# Mutations at the interface between an antibody Fv and a PARP-type domain protein

The target was a PARP-type domain-containing protein from *Hoylesella*, represented by a sequence that may be one domain of it: MKAINNKIVRARKPHHCDFCGCKIEKGAMYNLQFNKDGGDVWSNREHLECFELTSIIEFGDYDGITEQLFCEAIQDYIYKNHYDENLDDISDEWQKLNRYEASKRILQELNEAGVKHLKLSI

The starting binder was an antibody Fv, made up of heavy-chain and light-chain variable domains: VH: QVQLQQPGAELVKPGASVRLSCKASGYAFLLHQMYWVRQRPGQGLQSIGGISPLLGAANFNERFKTKATLTVDKSSSIAYLQLNSLTSEDSAVYYCTRLGFDRPKHYFDYWGQGTLVTVSA VL: DIQMTQTTSSLSASLGDRVTISCRASQDISNYLNWYQQKPDGTVKLLIYYTSNLASGVSSRFSGSGSGTDYSLTIKNLEQEDIATYFCQQDYKLPFTFGGGTKLEIK

Backbone model:
Amino acid sequence: MKAINNKIVRARKPHHCDFCGCKIEKGAMYNLQFNKDGGDVWSNREHLECFELTSIIEFGDYDGITEQLFCEAIQDYIYKNHYDENLDDISDEWQKLNRYEASKRILQELNEAGVKHLKLSI
Amino acid sequence: QVQLQQPGAELVKPGASVRLSCKASGYAFLLHQMYWVRQRPGQGLQSIGGISPLLGAANFNERFKTKATLTVDKSSSIAYLQLNSLTSEDSAVYYCTRLGFDRPKHYFDYWGQGTLVTVSA
Amino acid sequence: DIQMTQTTSSLSASLGDRVTISCRASQDISNYLNWYQQKPDGTVKLLIYYTSNLASGVSSRFSGSGSGTDYSLTIKNLEQEDIATYFCQQDYKLPFTFGGGTKLEIK
């Protein structure tokens, strides 16, 4: 339920981000998060940008941030902020991004706008 | 043990610039934004702005947009506040403070001891 | 910018007293309100976050309450070490802003 430790480590082999689901490349720095709930202990691996983005997004009452919940949050943001009326869909620029690339751009946009609490409709 | 180390004082001349340092230790520097807070003599606390060490991206209180520049040195875990075109009104204590969080809540959970900047001829 | 107002700039009380410090925001901040203690030597520490959550290592003599635009910090069983200036601060949106502070003195 609650993280008991976070540690920046370098990937010695490829991993997958527990938030966006995309690859963490060998040699990349990522957050190794140690978690504890009711006697269970486990670890998660997250891109640093995805980790920072979760500090801004309001996920409501949650027991943890799953890949599905994180990806729904990203999709909700893109649809609200980058919808193209001519396409009746999100813009071409955003359609070509994988979830990690999208997450990085969202984080940049939120920081530039000074947003610290992003509410979602999900 | 989280620590934010700042030099105790800086004496500078009007019109000059100064770069204040804040050395962080005891935590993963890239996981927390760093903020800077000014306190003029006998007055309250005023946020200057903050920086994401990961992105190098800064945000500023509009009052400090041209007065201040924020940077970081990731490899040494040092955050910097540069103040330009100093006047006596810039004489104050300048704190660095870490932005902690308990998603989505944010708070300044660790503070440096402050650097007293004195601007005099 | 969200203005944070602490109308009481100075407060005097006796040891053992219960004191309440008020803070008002210029708009609804949805409980995104923190409290800090600044000792006379300038040392600042977090007391309360998100209206009522006690920060790690902070005495249970401190408590926070409020909602919307009106918030308060309560200190019970006042002790000598509580001599300080207390600041509220909103984390609802940037720029983060502080109240003007309430200086607590022991008579």
């Amino acid at each position: 339920m609650k993280a008991i430790n976070n540690k920046i480590v370098r990937a010695r082999k490829p991993h997958h981000c527990d938030f966006c689901g995309c690859k963490i490349e060998k040699g990349a720095m990522y957050n190794l998060q140690f978690n504890k709930d009711g006697g269970d202990v486990w670890s998660n691996r997250e891109h640093l940008e995805c980790f920072e983005l979760t500090s801004i997004i309001e996920f409501g009452d949650y027991d943890g941030i799953t890949e599905q919940l994180f990806c729904e949050a990203i999709q909700d943001y893109i649809y609200k902020n980058h919808y193209d009326e001519n396409l009746d869909d999100i813009s071409d620029e955003w359609q070509k991004l994988n979830r990690y690339e999208a997450s990085k751009r969202i984080l940049q946009e939120l920081n530039e706008a000074g947003v610290k609490h992003l509410k979602l409709s999900i | 043990q989280v620590q934010l180390q700042q030099p105790g004082a800086e004496l500078v001349k009007p019109g000059a610039s100064v770069r204040l340092s804040c050395k962080a230790s005891g935590y993963a520097f890239l996981l927390h934004q760093m903020y800077w807070v000014r306190q003029r003599p006998g007055q309250g606390l005023q946020s200057i702005g903050g920086i994401s060490p990961l992105l190098g991206a800064a945000n500023f209180n509009e009052r400090f947009k041209t007065k201040a520049t924020l940077t970081v040195d990731k490899s040494s875990s040092i955050a910097y506040l540069q103040l330009n075109s100093l006047t006596s009104e810039d004489s104050a204590v300048y704190y660095c403070t870490r932005l902690g969080f308990d998603r989505p809540k944010h708070y300044f959970d660790y503070w440096g001891q402050g650097t007293l900047v004195t601007v005099s001829a | 910018d969200i203005q944070m107002t602490q109308t009481t700039s100075s407060l005097s009380a006796s040891l053992g007293d219960r004191v309440t410090i008020s803070c008002r925001a210029s708009q609804d901040i949805s409980n995104y309100l923190n409290w800090y203690q600044q000792k006379p030597d300038g040392t600042v520490k977090l007391l309360i976050y998100y209206t009522s959550n006690l920060a790690s290592g902070v005495s249970s003599r401190f408590s926070g309450s409020g909602s919307g635009t009106d918030y308060s910090l309560t200190i019970k069983n006042l002790e000598q070490e509580d001599i300080a200036t207390y600041f509220c601060q909103q984390d609802y949106k940037l720029p983060f802003t502080f109240g003007g502070g309430t200086k607590l003195e022991i008579k």

Residues are numbered sequentially along each chain, not by an antibody numbering scheme. The site combined strand residues I8 and N31 of the target, a helical surface including F51, E52, S55 and N111, and loops carrying E58, K116 and H117. In the starting model, the heavy-chain complementarity-determining regions (CDRs) covered the strands and helices, while CDR-H3 and the light chain shared the loops.

All structures and binding outcomes described here were computed, not measured. Each trial mutated the best design so far, called the baseline, and was judged against it.

## The strands, the central helix and CDR-H3

The first trial combined heavy-chain L31Q and F101L, and came out far behind the starting design in the prediction. Heavy-chain L31, in CDR-H1, had rested against target I8, N31 and F51, and heavy-chain F101, in CDR-H3, against target F51 and S55. The mutant could not be placed reliably on the target, so its contacts are unknown. A polar amide and a smaller side chain may have covered this largely nonpolar patch poorly, but their effects could not be separated.

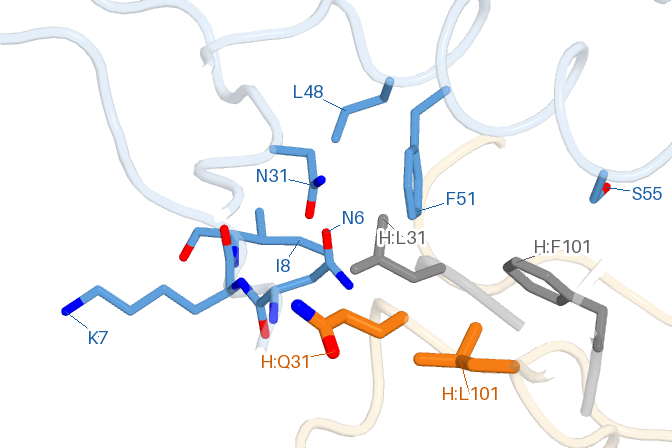
Heavy-chain L31Q and F101L are shown with old side chains in gray, new ones in orange, and target residues including I8, N31, F51 and S55 in blue. In every panel, a dashed line is a polar contact in that particular model; the description keeps to bonds found in a majority of the models.

Heavy-chain P104S, in CDR-H3, came out far ahead in the prediction and became the baseline. Serine kept the backbone hydrogen bond to target H117, although it lacked proline's packing against target E58 in this model. The neighbouring heavy-chain R103 left target T54 and bonded to the backbone of target Y62. Heavy-chain L55 also gained contact with target N111, and the backbone of light-chain Y92 bonded to target H117. Because proline restricts backbone geometry, its removal plausibly let the loop settle into a better fit.

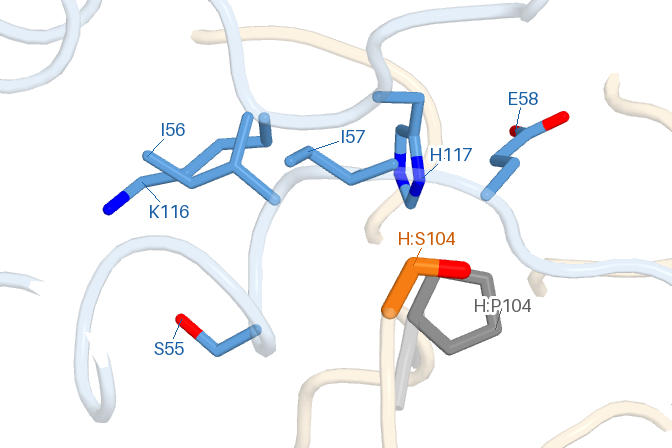
Heavy-chain P104S is shown with target S55, E58, K116 and H117.

With heavy-chain F101H, the design fell behind the baseline in the prediction. Histidine lay against target F51 and S55 just as phenylalanine had, so no lost contact explained the result. The smaller, more polar ring may simply have been a poorer partner for target F51.

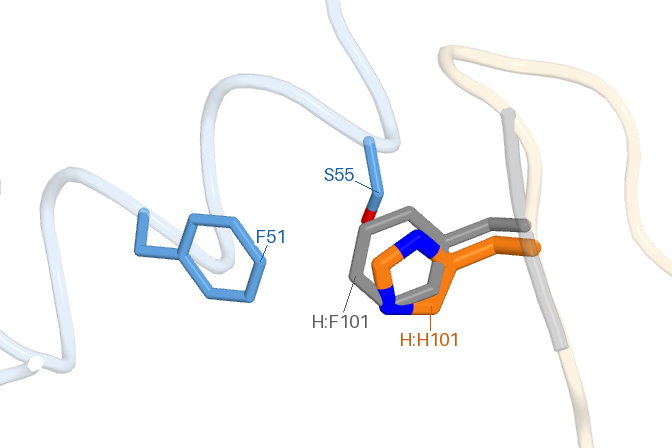
Heavy-chain F101H is shown beside target F51 and S55.

## The polar surface from E52 to H117

Pairing heavy-chain Q33Y, in CDR-H1, with light-chain F96W, in CDR-L3, put the design far behind in the prediction. Tyrosine retained glutamine's hydrogen bonds to target E52, N111 and K116 and added packing against E52 and K116. Tryptophan, like the phenylalanine before it, lay against target K116. The backbone bond from light-chain Y92 to target H117 disappeared, however. Enlarging both side chains may have crowded the lysine's surroundings, although the contacts did little to explain so large a setback.

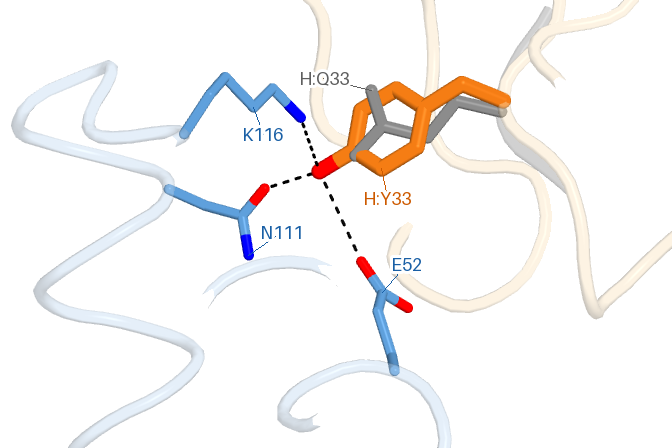
Heavy-chain Q33Y is shown among target E52, N111 and K116.

Tried alone, heavy-chain Q33Y also came out far behind in the prediction. The tyrosine bonded to target E52 and N111 but lost glutamine's bond to target K116. The light-chain mutation was therefore not needed for a large penalty. In this baseline, flexible glutamine seemed to reach the surrounding polar groups more easily than a rigid ring could.

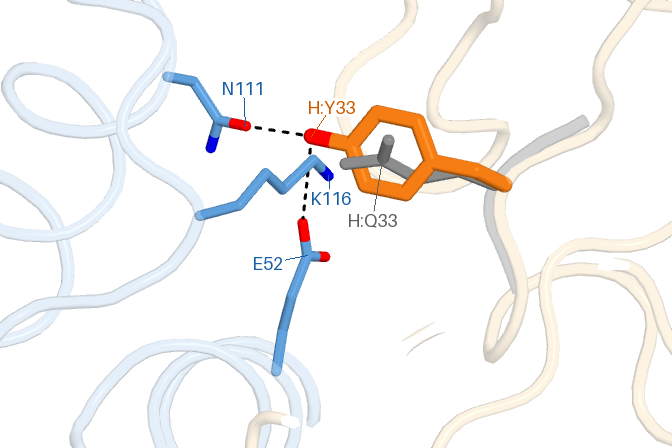
Heavy-chain Q33Y is drawn with target E52, N111 and K116.

The next trial joined heavy-chain A57T, in CDR-H2, to heavy-chain F101H and finished behind in the prediction. Alanine had made no lasting contact, and threonine only grazed target N111. Histidine again kept the packing against target F51 and S55. The outcome resembled that of F101H alone, giving no sign that threonine compensated for it.

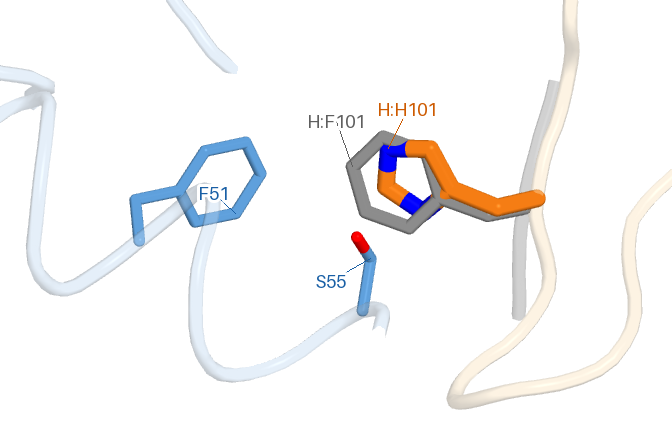
Heavy-chain F101H is drawn with target F51 and S55.

Light-chain Y32V, in CDR-L1, left the design far behind in the prediction. Tyrosine had hydrogen-bonded to target E58 while lying against target H117. Valine, which is short and has no hydroxyl, scarcely reached H117 and made no bond to E58. Light-chain Y92 also lost its bond to target H117, and heavy-chain L55 its contact with target N111, suggesting that the tyrosine helped seat the Fv as a whole.

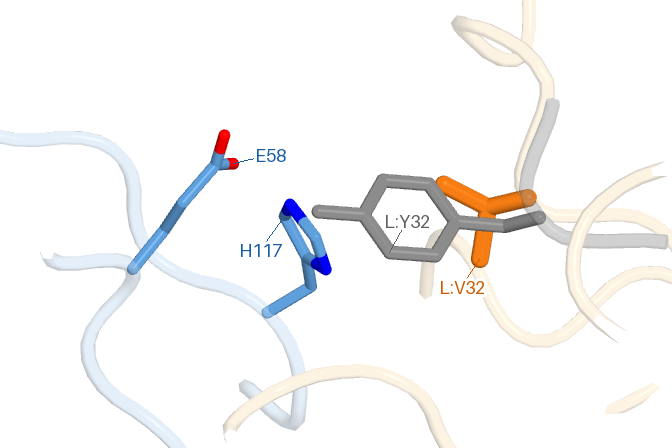
Light-chain Y32V is shown with target E58 and H117.

Heavy-chain S52T, in CDR-H2, came out far behind the baseline in the prediction. Serine had formed a hydrogen bond to target E52, whereas threonine only brushed target E52 and N111. Heavy-chain Q33 lost its own bond to that glutamate, and heavy-chain L55 parted from target N111. Threonine keeps the hydroxyl, so its extra methyl group probably disturbed a closely fitted polar network.

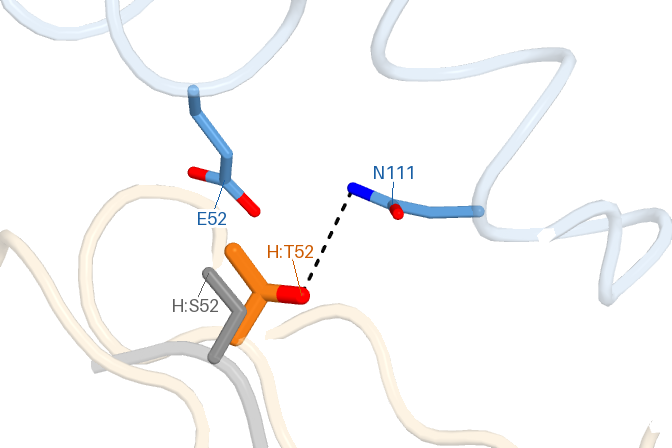
Heavy-chain S52T is shown near target E52 and N111.

## K116 and the surface facing CDR-H1

Heavy-chain L99E, in CDR-H3, moved the design ahead in the prediction and was carried forward with P104S. Leucine had made only marginal contact with target K116, but glutamate formed a salt bridge with it. Heavy-chain Y35 gained a hydrogen bond to the same lysine. The likely benefit was that a positive charge at the interface now had a complementary partner in place of a hydrocarbon neighbour.

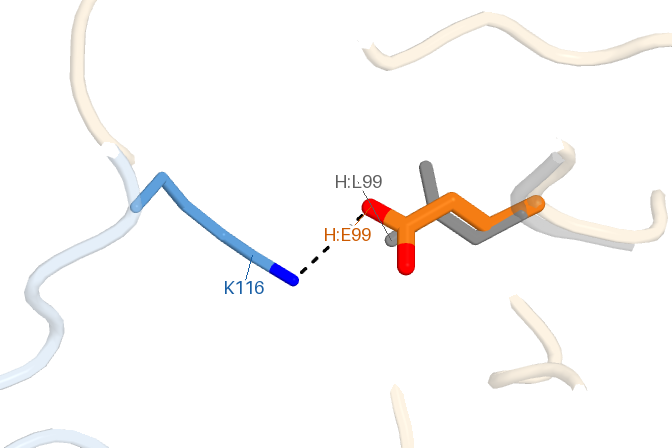
Heavy-chain L99E is shown with target K116.

When heavy-chain A28I was combined with light-chain Y92S, the design fell far behind in the prediction. The alanine, in CDR-H1, had sat against target I8, and the tyrosine, in CDR-L3, had bonded through its backbone to target H117. No dependable model of the mutant complex emerged. Crowding at the strand or a change in the light-chain loop was possible, but neither mutation could be singled out.

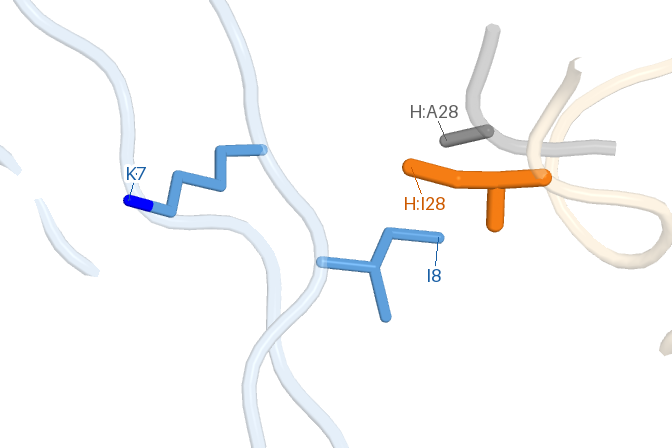
Heavy-chain A28I is shown beside target K7 and I8.

Together, heavy-chain Q33Y and P53I came out ahead in the prediction, and both entered the baseline. Before the change, the glutamine's remaining hydrogen bond was to target K116. Tyrosine instead bonded to target E52 and S55 and leaned against E52. Heavy-chain L31 gained contact with target N6, while heavy-chain Y35 lost its bond to target K116. Neither proline nor isoleucine at heavy-chain position 53, in CDR-H2, touched the target consistently.

The contrast with the earlier Q33Y trials pointed to a dependence on context. Heavy-chain E99 now paired with the target lysine, which may have freed position 33 to engage the helix. Alternatively, removing the proline may have made room for the ring. No variant distinguished these explanations.

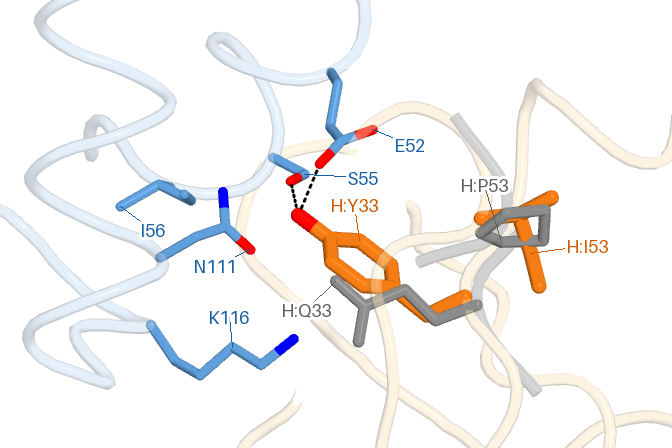
Heavy-chain Q33Y and P53I are shown with target E52, S55, I56, N111 and K116.

## CDR-H3 and CDR-L3 at the K116–H117 loop

With heavy-chain H106S, in CDR-H3, the design came out behind in the prediction. Histidine had bonded to the backbone of target S55 and packed against both S55 and K116. Serine offered a hydrogen bond to target K116 but no longer reached the helix, and light-chain Y92 lost its bond to target H117. The new bond apparently did not replace a ring that spanned helix and loop.

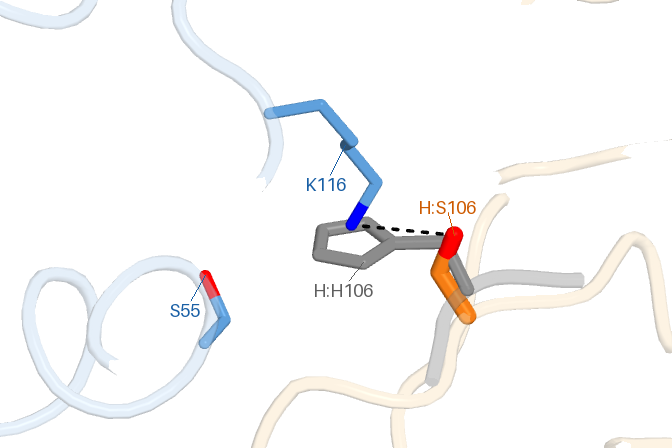
Heavy-chain H106S is shown with target S55 and K116.

Heavy-chain A57T together with light-chain D91G, in CDR-L3, finished far behind in the prediction. Local contacts changed little: threonine grazed target N111 as alanine did in this baseline, and glycine kept the backbone bond to target H117. Elsewhere, heavy-chain E99 lost its salt bridge, and heavy-chain L55 and F101 separated from target N111 and F51, respectively. Heavy-chain L54 gained contact with target E52, and heavy-chain R103 with target F51. Glycine may have loosened CDR-L3 and shifted the adjacent CDR-H3, but it was never tested alone.

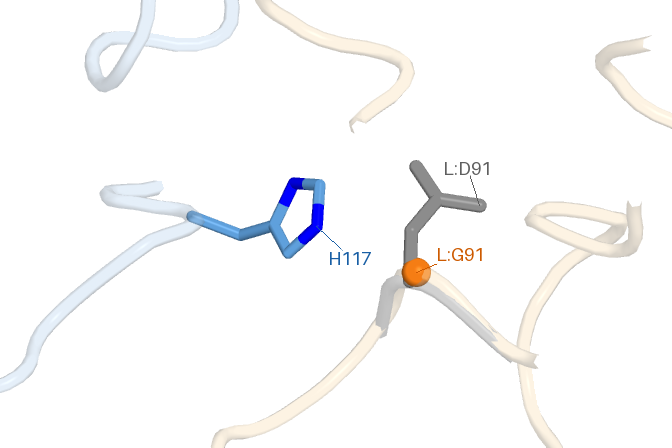
Light-chain D91G is shown beside target H117.

Heavy-chain E99Q put the design far behind the baseline in the prediction. The salt bridge to target K116 became a neutral hydrogen bond. Heavy-chain L55 moved from target N111 to Q108, and heavy-chain L31 lost contact with target N6. The backbone of target S55 bonded to that of heavy-chain S104 instead of to heavy-chain H106. Since glutamine and glutamate are similar in size, the result suggested that the charge itself mattered.

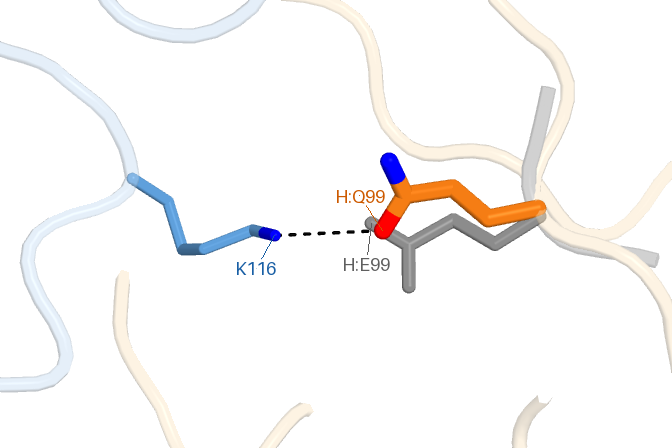
Heavy-chain E99Q is shown with target K116.

## The interface as a whole

The best design carried heavy-chain Q33Y, P53I, L99E and P104S, with the light chain unchanged. It came out far ahead of the starting design in the prediction, and its interface was modelled with confidence.

Its sequence was: VH: QVQLQQPGAELVKPGASVRLSCKASGYAFLLHYMYWVRQRPGQGLQSIGGISILLGAANFNERFKTKATLTVDKSSSIAYLQLNSLTSEDSAVYYCTREGFDRSKHYFDYWGQGTLVTVSA VL: DIQMTQTTSSLSASLGDRVTISCRASQDISNYLNWYQQKPDGTVKLLIYYTSNLASGVSSRFSGSGSGTDYSLTIKNLEQEDIATYFCQQDYKLPFTFGGGTKLEIK

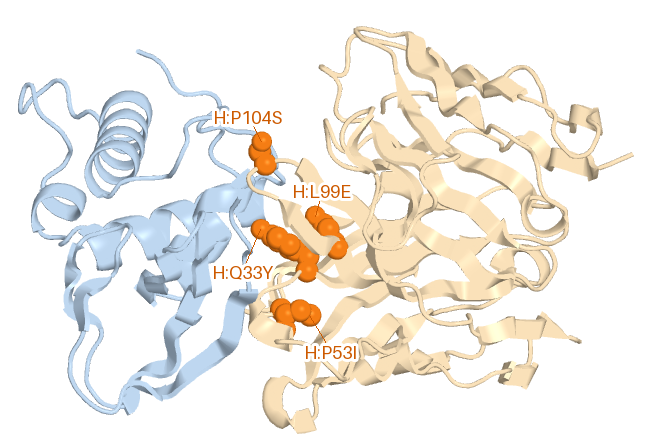
The final complex is shown with the target in pale blue, the binder in pale orange, and side chains that differ from the start as orange spheres.

The predictions favored nonpolar cover for target I8 and F51, supplied by heavy-chain A28, L30, L31 and F101, with heavy-chain L54 and L55 lying along the helices. Target E52 was best served by a small hydroxyl side chain at heavy-chain position 52, and target K116 by a negative charge at heavy-chain position 99. Rings able both to pack and to hydrogen-bond were preferred at heavy-chain H106 and light-chain Y32, and serine was preferred to proline at heavy-chain position 104. Tyrosine at heavy-chain position 33 was favored only in the company of heavy-chain E99 and I53.

The changes to avoid, on the same computed evidence, were a polar ring beside target F51, branching at heavy-chain position 52, loss of the charge facing target K116, and shortening of the side chains that bridged target S55 to K116 and E58 to H117.